Designing an antibody Fv against a DUF4406 domain-containing protein

This site mixes charged and greasy chemistry at close quarters. Its helices present arginines and acidic side chains among tryptophan, tyrosine and leucine, with loops alongside. A binder has to cover the nonpolar surface while making up for the water it strips from polar groups.

The target is a DUF4406 domain-containing protein, or one domain of it: MIIYLSGPITGYPDGNRPAFAAAAARLSHDGHTVINPHDLFQEDERLLRWEDYMRVDLAALLTCDQVQLLPGWDASRGARLEKYVAEQLGMPVVEDTGAA

The starting design is: VH: QVQLVQSGAEVKKPGASVKVSCKASGYTSTIFYMVWVRQAPGQGLEWMGDLLPLFGVAFYSENFKGRVTMTRDTSTSTVYMELSSLRSEDTAVYYCARQSDYADVIAHWGQGTLVTVSS VL: DIQMTQSPSSLSASVGDRVTITCQASQDIYYNLSWYQQKPGKAPKLLIYYADNLADGVPSRFSGSGSGQDYTLTISSLQPEDFATYYCLQEASSEKTFGQGTKLEIK

The predicted pose of the binder on its target:
């Protein structure tokens, strides 16, 4: 499957990259293709508005089969928006409880 | 530059409802979350909930769940907060706010609406 | 819910002083801490977000620091217009909570 990772980024150490990378590694090991939002933007990017980041993230989400929510997603307005869009499209949404 | 203009002060009796409006102008988009925060006289700030205008979906504080409803009218860039079963401790200034243009934080604030609940 | 303990509850200082205000969270909030200034009769104004980012139009005498559970707002050289109440806000959980506030009096 093509799986989009959704979770808190802003305010976390290193943008929460370790949690995203760990989830991506687990899903890739199981044979999935993972869309990590951190891979959608490069180090040379300019200051973007939150709307601009969300538009790119949502465009990538629309290409996926499923969304996986990382711990802390429910505090993130971005992850809540992504979850809502996925649900309205009938895309499966799975929470990462840390056991998977 | 976004500006948020709220409806005027209200006086209500216990048990009534109040509906406060918040009209956005300037750089507006339905993807930006709108936020409601209140402040009782001489007290601190209290978060009430978020509303995503794009879908009209709201995320309420557990302290207000069951009494608060947040709605929007995207054609006028206006959001509403309705608080029911009013009590004297609901006397407060009610603020609408919008998240930052650049980040997931509360940044732009309306002028506030005083709601007085008295018998 | 994450409780935010703000210290001190009030203070007086002179123009030119260095002032620090602290917020302690009941658990790690991962830099999801913002600072607001509120003057009497006015709406709050964002000063600092993500613990140490200065908001647009905020004077450089304001700065934020901290990590984990402990966060600090610093005013490096107090000005007369800095008379206000200051609040921290955590947004690390679905239930957003403010500190109780710090009233800063200039004198």
């Amino acid at each position: 499957m093509i799986i989009y990772l959704s979770g808190p980024i802003t305010g976390y150490p290193d943008g929460n990259r370790p949690a995203f990378a760990a989830a991506a590694a687990r899903l890739s090991h199981d044979g999935h293709t993972v869309i990590n939002p951190h891979d959608l933007f490069q180090e040379d990017e300019r200051l973007l508005r939150w709307e601009d980041y969300m538009r790119v993230d949502l465009a990538a989400l629309l290409t996926c089969d499923q969304v996986q929510l990382l711990p802390g997603w429910d505090a993130s307005r971005g992850a809540r928006l992504e979850k809502y869009v996925a649900e309205q499209l009938g895309m499966p949404v799975v929470e990462d409880t840390g056991a998977a | 530059q976004v500006q948020l203009v709220q409806s005027g002060a209200e006086v209500k009796k216990p048990g009534a409802s109040v509906k406060v409006s918040c009209k956005a102008s300037g750089y507006t988009s339905t993807i930006f979350y709108m936020v409601w925060v209140r402040q009782a006289p001489g007290q601190g700030l209290e978060w009430m909930g978020d509303l995503l205008p794009l879908f009209g979906v709201a995320f309420y504080s557990e302290n207000f769940k069951g009494r608060v409803t947040m709605t929007r009218d995207t054609s006028t860039s206006t959001v509403y907060m309705e608080l029911s079963s009013l009590r004297s401790e609901d006397t407060a200034v009610y603020y609408c706010a919008r998240q930052s243009d650049y980040a997931d934080v509360i940044a732009h604030w309306g002028q506030g609406t005083l709601v007085t609940v008295s018998s | 819910d994450i409780q935010m303990t703000q210290s001190p509850s009030s203070l007086s200082a002179s123009v030119g002083d260095r002032v620090t205000i602290t917020c302690q969270a009941s658990q790690d909030i991962y830099y999801n801490l913002s600072w607001y200034q509120q003057k009497p009769g006015k709406a709050p104004k964002l000063l600092i977000y993500y613990a140490d980012n200065l908001a647009d139009g905020v004077p450089s005498r304001f700065s934020g620091s901290g990590s984990g559970q402990d966060y600090t707002l610093t005013i490096s050289s107090l000005q007369p217009e800095d008379f206000a109440t200051y609040y921290c806000l955590q947004e690390a959980s679905s239930e957003k909570t403010f500190g109780q506030g710090t009233k800063l009096e200039i004198k």

All structures and binding effects here come from calculation rather than experiment. Binder residues are marked VH or VL and numbered sequentially along each chain, not by an antibody numbering scheme. Each variant makes an edit to the working design, the best so far, and is compared with it.

1. What does VH D104Q, in CDR-H3, do to binding? Prediction: It is strongly disfavored by the calculation. The aspartate lies against target R77, forming a salt bridge with it and a hydrogen bond to its backbone. With glutamine, the complex cannot be modelled reliably. Glutamine can still hydrogen-bond but is neutral and longer, so either charge or fit may be at fault. VH D104 stays.

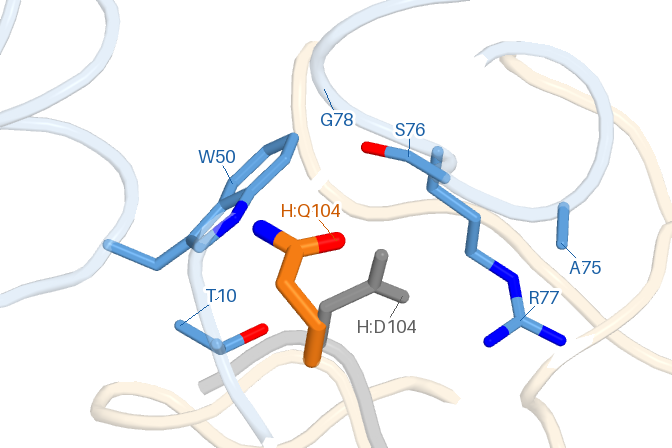
VH D104Q overlaid on the earlier pose near target T10, W50 and A75 to G78, with the old side chain gray, the new one orange and target residues blue. Each close-up shows one of several predicted models, with close polar atoms joined by dashes; the text counts only contacts that most of the models share.

2. How does VH F32R, in CDR-H1, fare? Prediction: Binding is predicted to be greatly impaired. The phenylalanine rests against target W50 and E51, whereas the arginine variant finds no dependable placement. Arginine could in principle pair with that glutamate, but trading a flat, nonpolar ring for a flexible cation probably costs more in packing. The phenylalanine is kept.

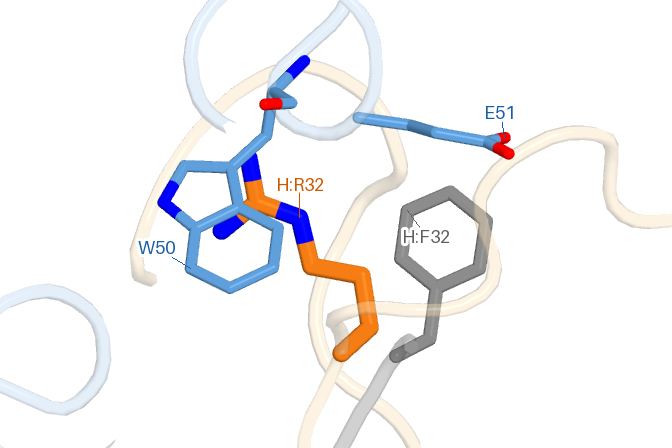
VH F32R overlaid on the earlier pose beside target W50 and E51.

3. What follows from VH F55I, in CDR-H2? Prediction: The calculation disfavors it heavily. The ring covers a hydrophobic patch on a target helix, made of L81, Y84 and V85. Isoleucine is also hydrophobic, yet leaves the binding arrangement uncertain. The patch seems to need the reach or flat face of the ring, and VH F55 remains.

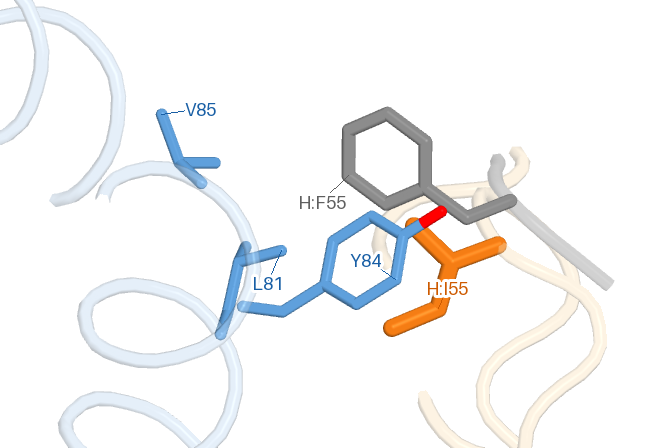
VH F55I with target L81, Y84 and V85.

4. What is the effect of VL A92G, in CDR-L3? Prediction: The edit is predicted to improve binding. Alanine and glycine both only graze target A75, so the contacts do not explain the gain. Removing the methyl group may give the loop more room or backbone freedom. VL G92 enters the working design.

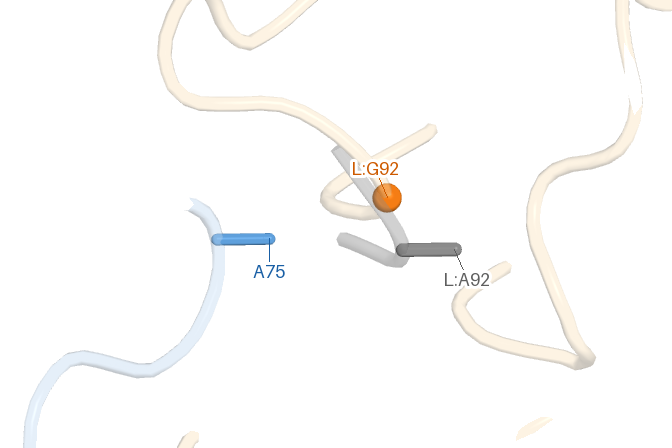
VL A92G beside target A75.

5. How does the calculation treat VH D101G, in CDR-H3? Prediction: It is disfavored. The aspartate forms a salt bridge with target R49, in a loop, while its backbone hydrogen-bonds to the backbone of target W50. Glycine keeps the backbone bond but has no side chain to offer the arginine. The lost charge pair, perhaps along with a looser CDR-H3, is a plausible cause. The aspartate is retained.

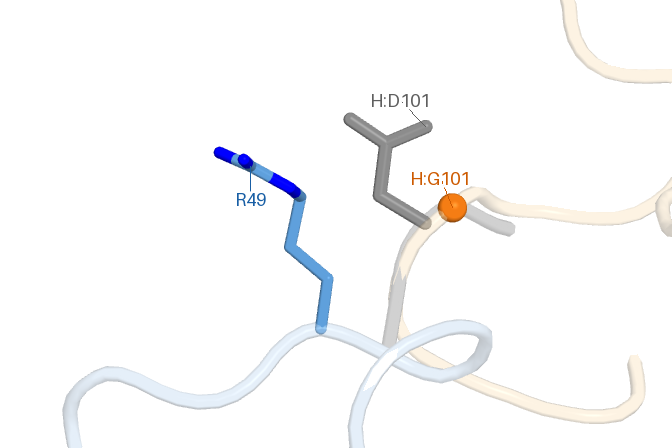
VH D101G beside target R49.

6. What happens with VH D50N, in CDR-H2? Prediction: A large loss of binding is predicted. This aspartate also forms a salt bridge with target R77, and with asparagine no trustworthy complex emerges. Because the two side chains are nearly the same size and shape, the result points to the negative charge as what matters. The edit is dropped.

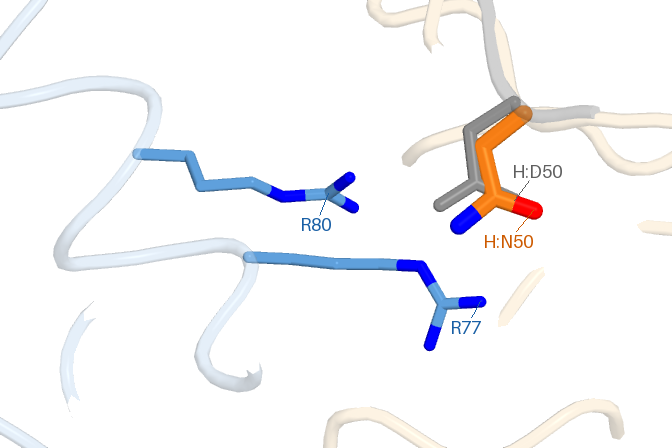
VH D50N overlaid on the earlier pose near target R77 and R80.

7. What does VH V57P, in CDR-H2, bring? Prediction: Computed binding is essentially unchanged. Proline, compact and nonpolar like valine, still leans on target Y84. CDR-H1 meanwhile rearranges its contacts: VH Y27 lets go of target R49 and E51, and VH I31 of target W50. In exchange, VH T28 and S29 hydrogen-bond to target R49, and the VH T30 backbone to target E51. These shifts may cancel, and valine stays.

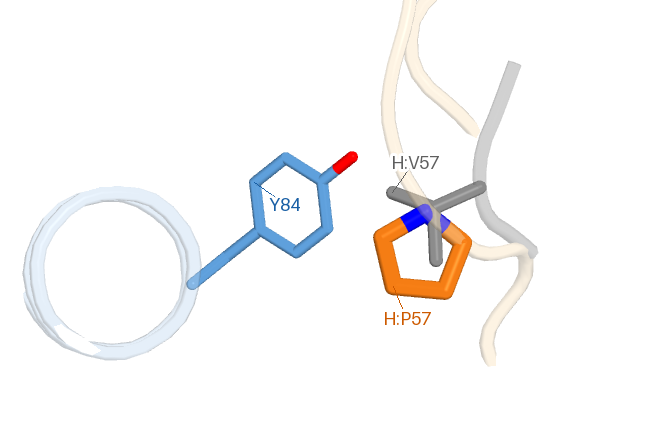
VH V57P beside target Y84.

8. How does VH D50Y, in CDR-H2, compare with the working design? Prediction: It is strongly disfavored. The salt bridge to target R77 is no longer possible, and the Fv cannot be placed with any certainty. An aromatic ring can stack against arginine, but tyrosine does no such rescue here. Its bulk may contribute, though the missing charge is what it shares with asparagine. VH D50 is kept.

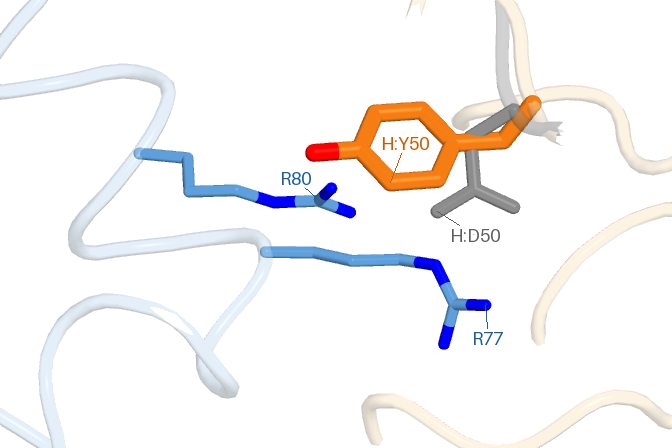
VH D50Y overlaid on the earlier pose near target R77 and R80.

9. What comes of VL Y31N, in CDR-L1? Prediction: The calculation favors it. Tyrosine lies against target P13, whereas the shorter asparagine settles against target G11 and hydrogen-bonds to its backbone. Glycine leaves the main chain of a loop accessible, which probably suits a small amide. VL N31 is carried forward along with VL G92.

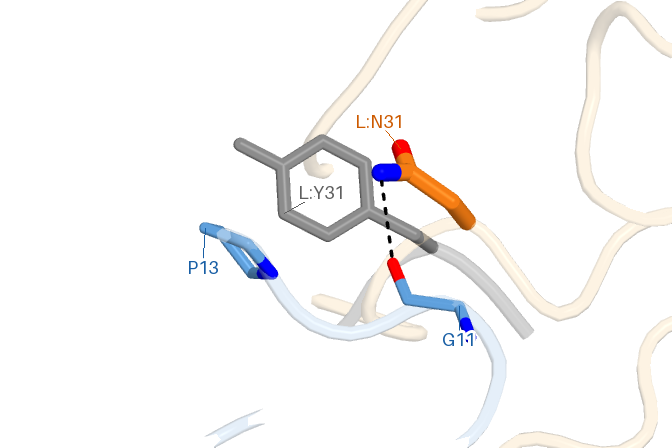
VL Y31N with target G11 and P13.

10. How does binding respond to VH L52I, in CDR-H2? Prediction: It is predicted to improve greatly. Both isomers touch target L81, and the contact changes appear in CDR-H1. VH T30 gains hydrogen bonds to target E51 and R55, while VH Y27 leaves target R49 and E51, and VH F32 leaves target W50. Branching nearer the backbone may reseat the neighboring loop. That is only an inference, since a partly similar shift with VH V57P brings no gain. VH I52 joins the working design.

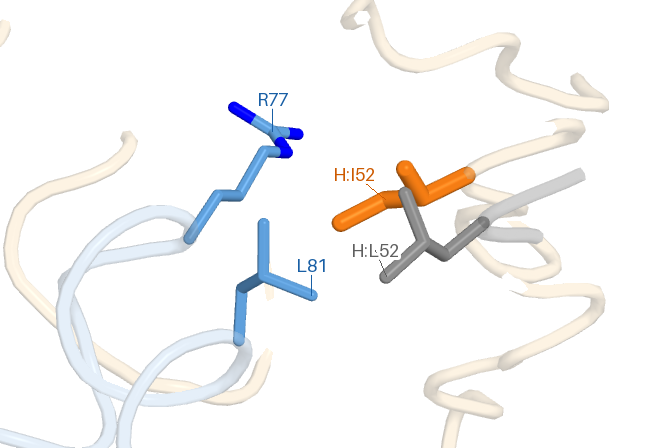
VH L52I with target R77 and L81.

11. What is expected of VH V57W, in CDR-H2? Prediction: Binding is predicted to suffer badly. Tryptophan keeps the contact with target Y84 and extends to target R80, and VH I31 now touches target L81. However, VH T30 loses its hydrogen bonds to target E51 and R55, and VL K96 comes close to the like charge of target R80. The large ring seems to shift the Fv, at a cost its extra packing cannot repay. The working design keeps valine.

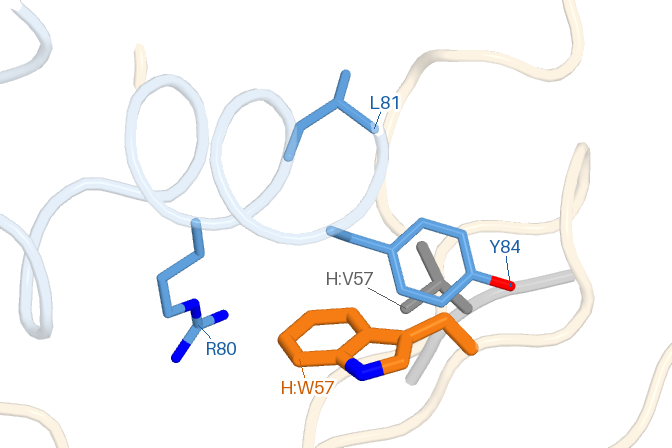
VH V57W with target R80, L81 and Y84.

12. What does VL G92M, in CDR-L3, do? Prediction: The calculation disfavors it by a wide margin. Where glycine just brushes target A75, methionine reaches target Y12. VL Y30 moves from that tyrosine to target P13, and VL N31 loses both its packing and its hydrogen bond at target G11. Methionine appears to crowd CDR-L1 out of place, consistent with glycine also being favored over alanine. VL G92 remains.

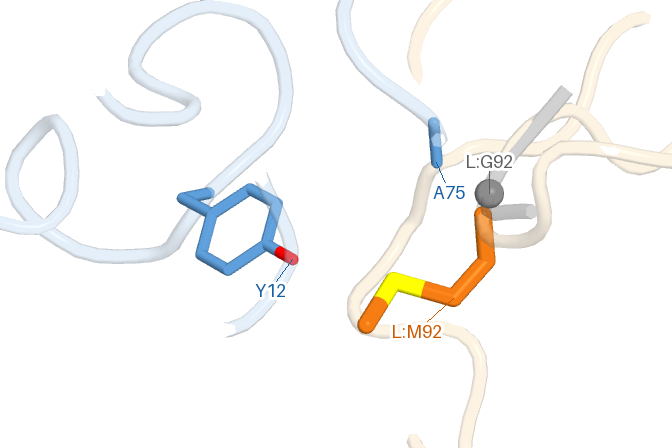
VL G92M with target Y12 and A75.

13. Where does VL Y50K, in CDR-L2, leave the design? Prediction: The calculation is about indifferent. Lysine rests on target T10 as tyrosine does, presumably using its hydrocarbon stem. VH D104 gains a hydrogen bond to target T10 and loses its salt bridge with target R77. That trade suggests the harm from VH D104Q may involve more than this salt bridge. The tyrosine is retained.

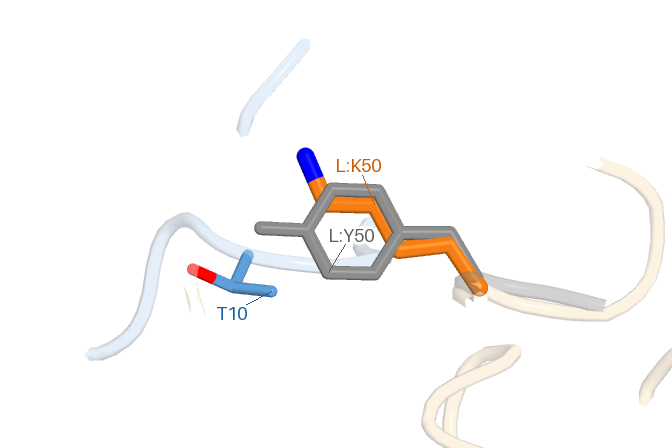
VL Y50K beside target T10.

14. How does VH V57S, in CDR-H2, turn out? Prediction: It is predicted to impair binding severely. Serine still touches target Y84, but the VH I31 backbone loses its hydrogen bond to target E51. The contacts account only partly for so large a drop. A small polar group probably covers the ring poorly, and the variants here together suggest a need for compact, nonpolar bulk. VH V57 stays.

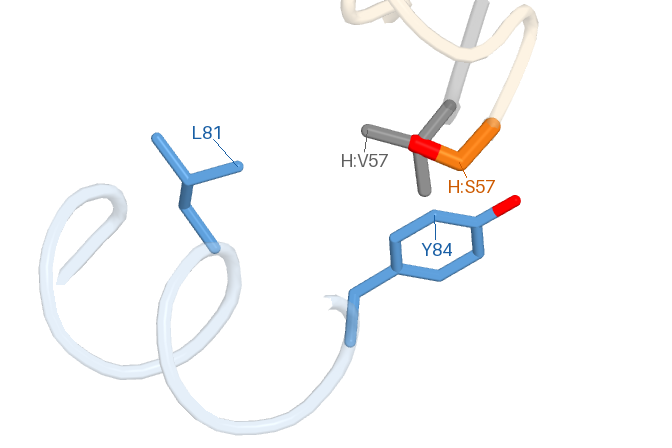
VH V57S with target L81 and Y84.

15. What difference does VL S94T, in CDR-L3, make? Prediction: Binding comes out about level in the calculation. Serine lies against target D74, and threonine keeps that contact while adding hydrogen bonds to its side chain and backbone. The new bonds may merely replace those these groups would make with water. The edit is not adopted.

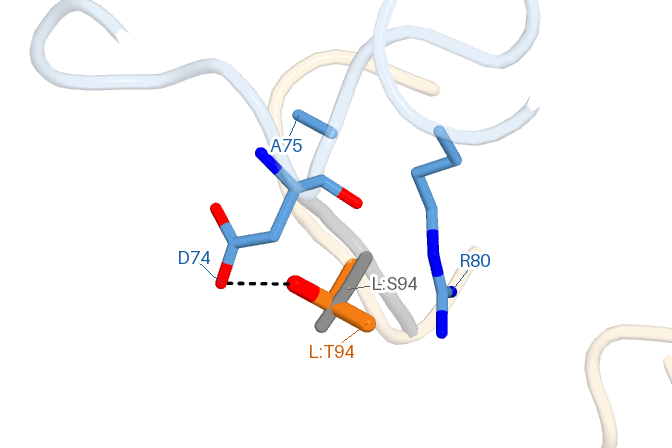
VL S94T with target D74, A75 and R80.

The best design carries VH L52I, VL Y31N and VL A92G. It is predicted to bind far better than the starting design, and its interface is modelled with confidence.

Its sequence is: VH: QVQLVQSGAEVKKPGASVKVSCKASGYTSTIFYMVWVRQAPGQGLEWMGDLIPLFGVAFYSENFKGRVTMTRDTSTSTVYMELSSLRSEDTAVYYCARQSDYADVIAHWGQGTLVTVSS VL: DIQMTQSPSSLSASVGDRVTITCQASQDIYNNLSWYQQKPGKAPKLLIYYADNLADGVPSRFSGSGSGQDYTLTISSLQPEDFATYYCLQEGSSEKTFGQGTKLEIK

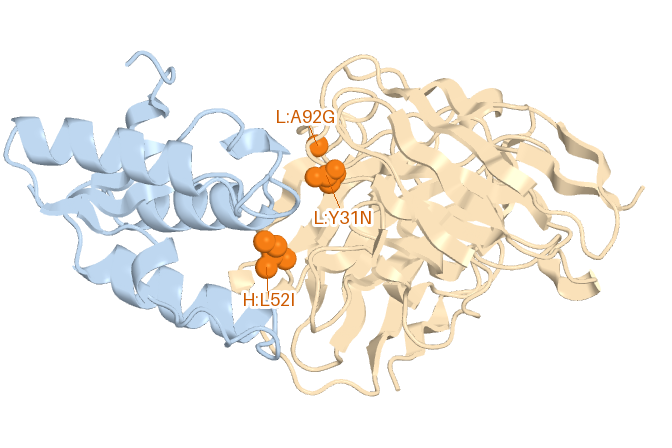
The whole final complex, with the target pale blue, the binder pale orange and the side chains that differ from the start shown as orange spheres.

Against this target, the predictions favor acidic side chains around target R77, supplied by VH D50 and D104. VL E91 also pairs with that arginine, though it is untested. Along the hydrophobic patch of target L81, Y84 and V85, they favor a ring at VH 55, isoleucine over leucine at VH 52, and a compact nonpolar residue, valine or proline, at VH 57.

Near target R49, W50, E51 and R55, the favored design has CDR-H1 hydrogen bonds from VH T30 and I31. Phenylalanine is preferred to arginine at VH 32, and aspartate to glycine at VH 101, although neither side chain keeps its starting contacts in the final model. At the target loop of T10 to Y12, the predictions favor a small amide at VL 31 and glycine at VL 92, while VL 50 and VL 94 tolerate the alternatives tried.

The calculations argue against replacing the acids at VH 50 and 104 with neutral residues, swapping the VH 55 ring for isoleucine, putting bulk at VH 57 or VL 92, and making VH 57 small and polar. Added contacts alone do not ensure better predicted binding, especially when they displace hydrogen bonds in a neighboring loop.